Target, the archaeal DNA-directed RNA polymerase subunit Rpo11 (possibly a single domain of it): MKLEFLKDEKNHLEAIMHGEDHSFPNALREKLSAAKGVEFVAVTREHPTAADPKLVLKTKGKDARAVLADAIKELQKDARTFASSMKRHV

Starting antibody Fv: VH: EVQLVESGGGLVQPGGSLRLSCVASGFTFSSYEMNWVRQAPGKGLEWLSYIYSDGIIIYYADSVKGRFTISRDNAKNSMYLQMNSLRAEDTAVYYCVRGPYGKDEPPTDDNPYSWGQGTLVTVSS VL: DIVMTQSPLSLPVTPGEPASISCRSSQSLLFDGTNFLDWYLQKPGQSPQLLIYLASNRFSGVPDRFSGSGSGTDFTLKISRVEAEDVGVYYCMQDDSLPTFGQGTRLEIK

The site spans strands (E9, H12, E39, F40, V56, K58, T59), loops (K10, N11, K36, K60 to D63) and helical residues (A66, V67, D70). Unprefixed residues belong to the target, while H: and L: mark the antibody's heavy and light chains, each numbered sequentially. All structures and outcomes here are computed, and none comes from an experiment. Each trial modifies the running best, initially the starting design, and is compared with it.

What happens with Y to F at position H:101 and F to V at L:36? H:Y101, in CDR-H3, lies against K36, G37 and K62, and L:F36, in CDR-L1, against E39, K58 and K60. Predicted affinity is lower, so neither is kept. No reliable binding arrangement emerges. Valine may cover the lysine stems less well than a ring, but the lost hydroxyl could also matter.

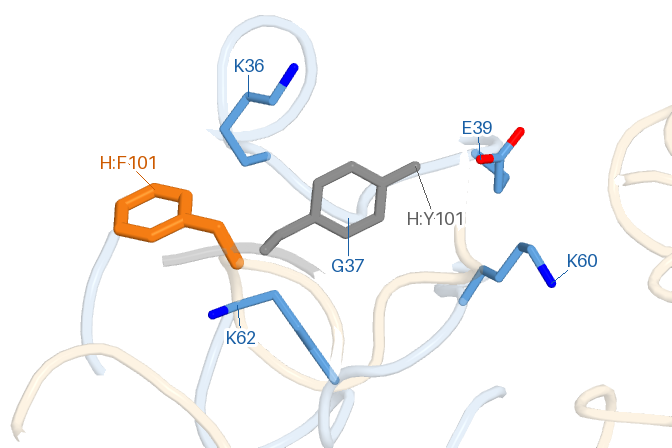
Y to F at H:101 is overlaid on the earlier pose near K36, G37 and K62, with the old side chain gray, the new one orange and target residues blue. Each close-up shows one of several predicted models, with close polar atoms joined by dashes; a bond that most other predictions lack is treated as absent in the text.

How does the design fare with Y to H at H:52 and D to T at L:96? H:Y52, in CDR-H2, contacts A66 and hydrogen-bonds to D70. L:D96, in CDR-L3, holds K58 through a salt bridge and a backbone hydrogen bond. Computed binding drops sharply, and the pair is discarded. The complex cannot be modelled with confidence; histidine's shorter reach and threonine's lack of charge are both plausible causes.

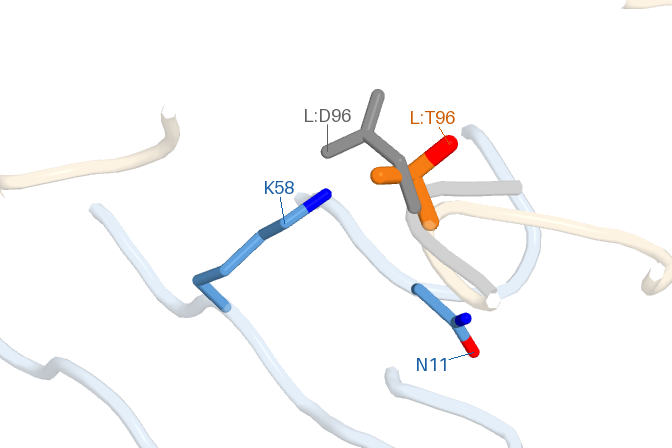
D to T at L:96 is overlaid on the earlier pose beside N11 and K58.

What about Y to V at H:52 and D to A at L:96, the same partners of A66, D70 and K58? These substitutions are expected to reduce affinity greatly, and the starting design stands. The pose is again uncertain. Neither side chain can hydrogen-bond or pair with a charge, though their effects cannot be separated.

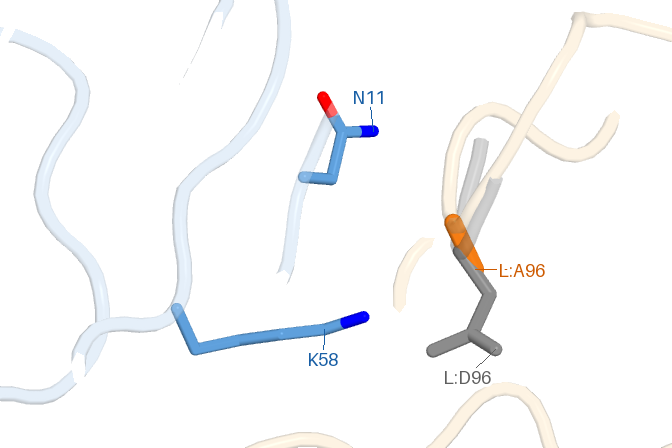
D to A at L:96 is overlaid on the earlier pose near N11 and K58.

What follows from D to E at L:32 and S to N at L:97? L:D32 rests against F40, while L:S97 only grazes N11. Predicted affinity is higher, and this becomes the running best. L:E32 still meets F40, and L:N97 brushes E9, K10 and N11. Such small contact changes do not clearly explain the gain.

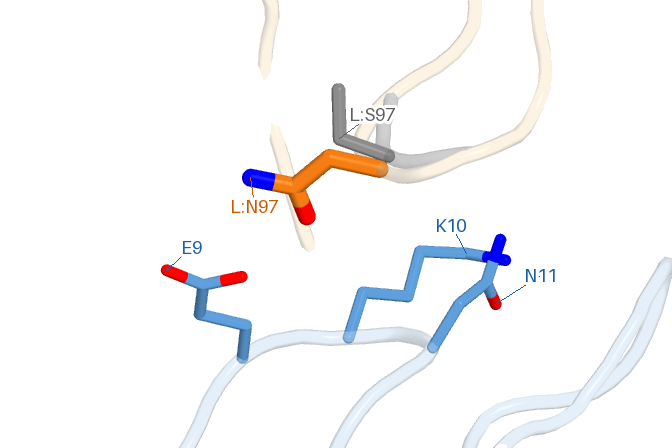
S to N at L:97 is shown with E9, K10 and N11.

Suppose Y to S at H:59 accompanies Y to F at H:101? H:Y59 lies against K10 and D63 and hydrogen-bonds to D63; H:Y101 meets K36, G37 and K62. Computed binding goes down steeply, so both are dropped. No trustworthy pose is found. Serine retains a hydroxyl but probably cannot reach D63, although H:101 may share the blame.

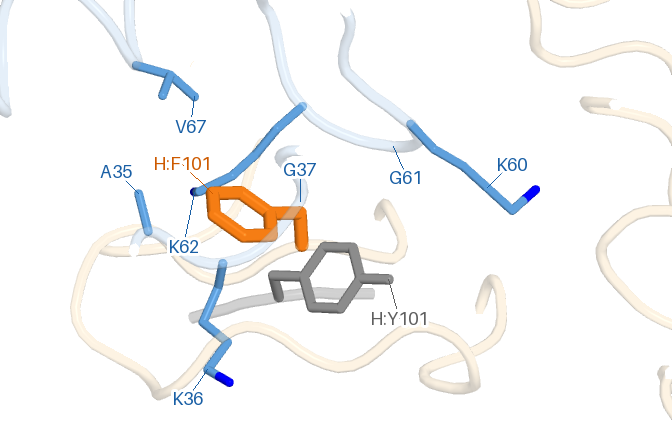
Y to F at H:101 is overlaid on the earlier pose among K36, G37 and K62.

What is the effect of I to K at H:57, P to S at H:100 and Y to F at H:113? H:I57 contacts D63 and A66, H:P100 sits against G61, and H:Y113 skims G61. The set is expected to enhance affinity and is carried forward. H:K57 contacts only D63, the other two make no lasting contact, and L:D95 loses its backbone hydrogen bond to N11. Lysine may suit the acidic D63, though no salt bridge appears and no substitution is tested alone.

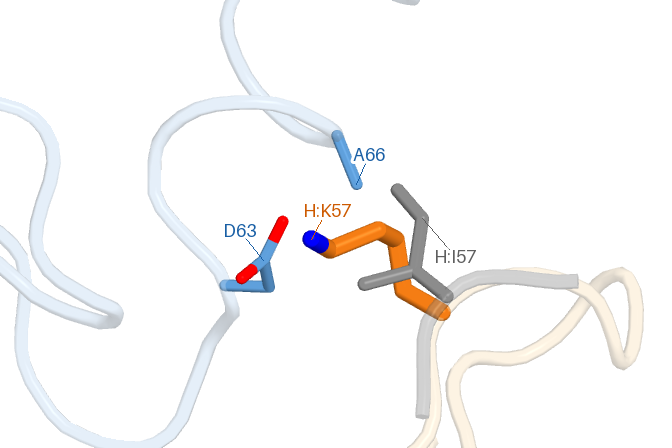
I to K at H:57 is shown with D63 and A66.

How do K to P at H:103 and E to D at L:32 compare? H:K103 forms a salt bridge with D70, and L:E32 leans on F40. Predicted affinity is essentially unchanged, and the running best stays. Proline has no sustained target contact, while L:D32 still meets F40. The salt bridge therefore seems dispensable, unless the two effects cancel.

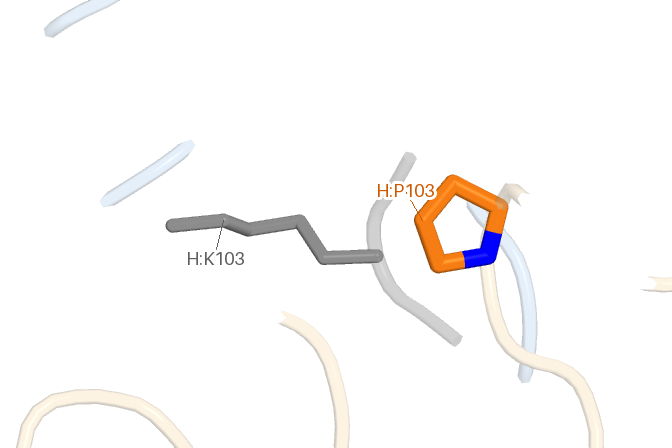
K to P at H:103 is shown with the earlier binder overlaid on the new pose and no target residue near enough to draw.

What if K to D at H:103 comes with D to W at L:38? The old residues form salt bridges with D70 and K60, respectively. Computed binding falls a long way, and neither substitution survives. The pose is unreliable. Since proline seemed tolerated at H:103, likelier causes than that lost bridge are repulsion from D70, or a bulky, uncharged tryptophan displacing K60's partner.

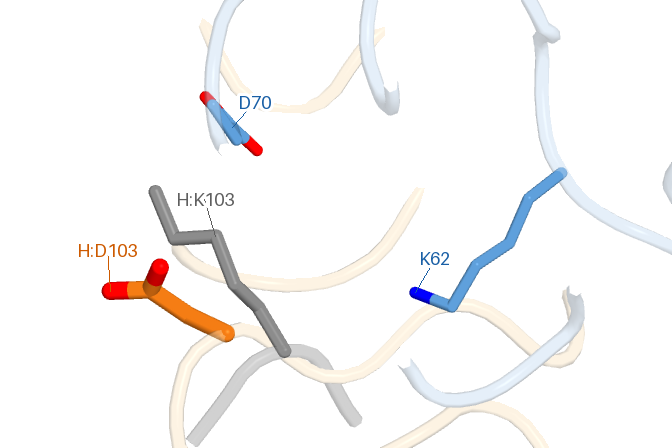
K to D at H:103 is overlaid on the earlier pose near K62 and D70.

What does D to Q at L:96 do alone, at the salt bridge and backbone hydrogen bond with K58? It is expected to reduce affinity severely and is not kept. No dependable pose results. Glutamine is polar but neutral and longer, suggesting that K58 needs a compact negative partner. This also fits the earlier losses involving threonine and alanine here.

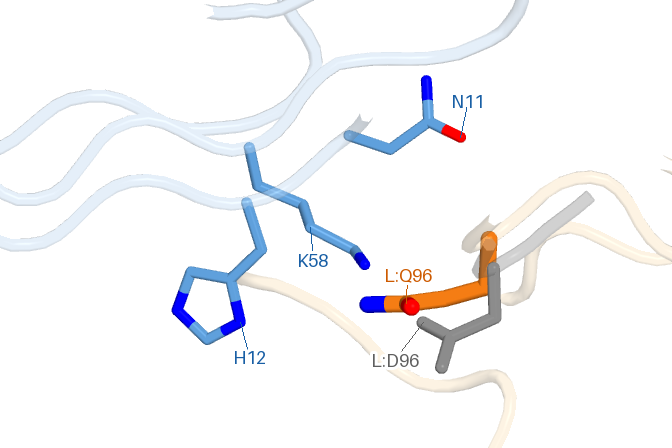
D to Q at L:96 is overlaid on the earlier pose beside N11, H12 and K58.

Where do K to I at H:57 and E to D at L:32 lead? These restore starting residues at positions contacting D63 and F40. Predicted affinity is lower, so lysine and glutamate stay. Isoleucine touches both D63 and A66, and aspartate still touches F40. Because L:D32 also appeared in a neutral trial, losing the positive charge near D63 is the likelier cause, though unproven.

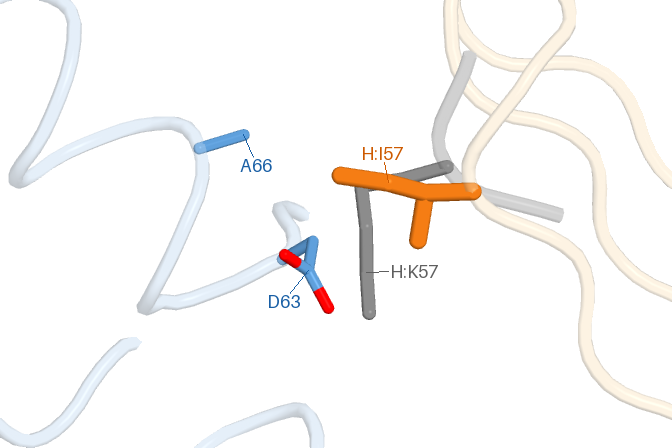
K to I at H:57 is shown beside D63 and A66.

What comes of Y to D at H:101? The tyrosine lies against K36, G37 and K62 and, in the running best, makes a backbone hydrogen bond with K62. Computed binding goes up, and the substitution is adopted. Aspartate keeps that bond while shedding the ring's contacts. Its charge probably suits the nearby lysines, something phenylalanine could not offer, although no salt bridge is seen.

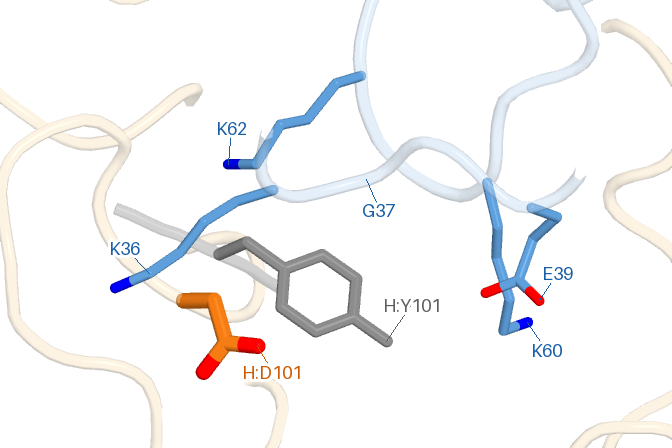
Y to D at H:101 is shown with K36, G37, K60 and K62.

How is binding affected by Y to V at H:50, whose tyrosine contacts K10 and D63 and hydrogen-bonds to the D63 backbone? Predicted affinity is far lower, and tyrosine remains. The variant cannot be placed confidently on the target. Valine lacks both the ring's reach and the hydroxyl, so it probably loses packing and hydrogen bonding together.

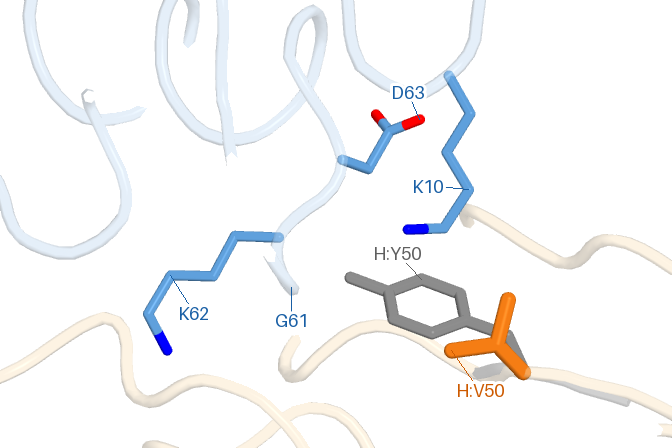
Y to V at H:50 is overlaid on the earlier pose near K10, K62 and D63.

And E to D at H:33 with P to S at H:107? H:E33, in CDR-H1, forms a salt bridge with K62, and H:P107 just brushes K36. The pair is expected to enhance affinity and enters the running best. Both contacts persist, while H:Y50 gains packing against K62 and H:Y52 against D70. The shorter acid may let the surfaces settle closer, or serine may relax CDR-H3.

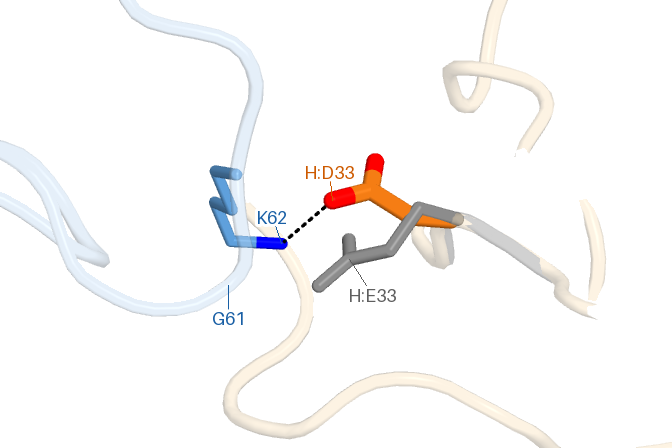
E to D at H:33 is shown with G61 and K62.

What results from K to R at H:57, S to P at H:107 and F to L at L:36? H:K57 contacts D63, H:S107 grazes K36, and L:F36 covers E39, K58 and K60. Computed binding goes down heavily, and all are rejected. No credible pose is obtained. Losing the L:36 ring is a suspect, as it was with valine, but arginine's bulk or proline's stiffness could contribute.

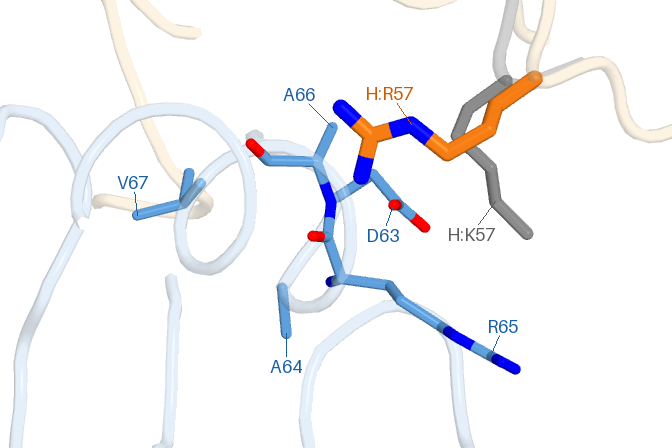
K to R at H:57 is overlaid on the earlier pose near D63, A66 and V67.

What about Y to R at H:59 with N to I at L:97? H:Y59 contacts K10 and hydrogen-bonds to D63, while L:N97 lightly touches E9, K10 and N11. Predicted affinity is much lower, leaving the running best in place. The binding arrangement is uncertain. Arginine, like serine, removes the ring and might also repel K10, while isoleucine may suit its polar surroundings poorly.

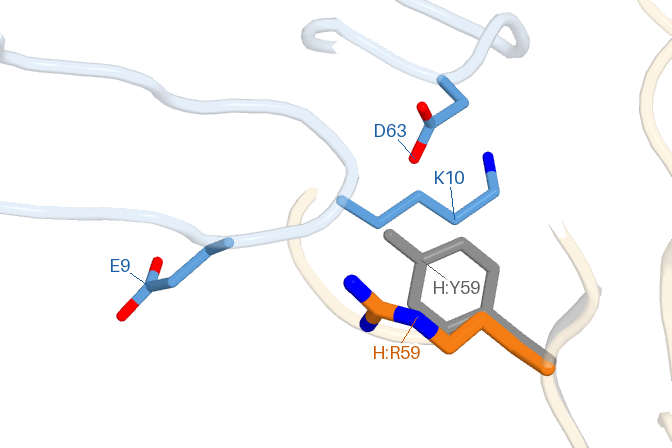
Y to R at H:59 is overlaid on the earlier pose near E9, K10 and D63.

The overall best design carries H:D33, H:K57, H:S100, H:D101, H:S107, H:F113, L:E32 and L:N97, with a confidently modelled interface and far higher predicted affinity than the start: VH: EVQLVESGGGLVQPGGSLRLSCVASGFTFSSYDMNWVRQAPGKGLEWLSYIYSDGIKIYYADSVKGRFTISRDNAKNSMYLQMNSLRAEDTAVYYCVRGSDGKDEPSTDDNPFSWGQGTLVTVSS VL: DIVMTQSPLSLPVTPGEPASISCRSSQSLLFEGTNFLDWYLQKPGQSPQLLIYLASNRFSGVPDRFSGSGSGTDFTLKISRVEAEDVGVYYCMQDDNLPTFGQGTRLEIK

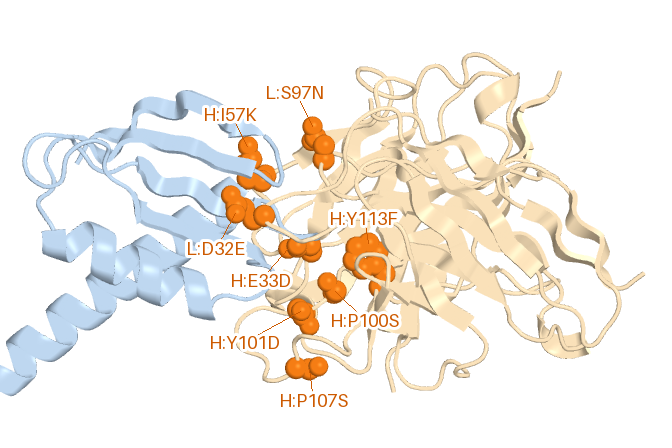
The final complex shows the target in pale blue, the binder in pale orange and the changed side chains as orange spheres.

For this target, the predictions favor acids facing its lysines: L:D96 at K58, L:D38 and L:D95 at K60, H:D33 at K62, and H:D101 near K36 and K62. They also favor keeping aromatic rings, with H:Y50 and H:Y59 at K10 and D63, H:Y52 at A66 and D70, and L:F36 across E39, K58 and K60. Lysine appears preferable to isoleucine at H:57, whereas the H:103 salt bridge looks optional.

Single substitutions give the firmest support to L:D96, H:Y50 and H:D101; the rest is inferred from combined changes or modelled contacts. The predictions argue against neutralizing L:96 or shrinking H:50 and, less certainly, against removing the other rings, placing bulk at L:38 or putting an acid at H:103, opposite D70.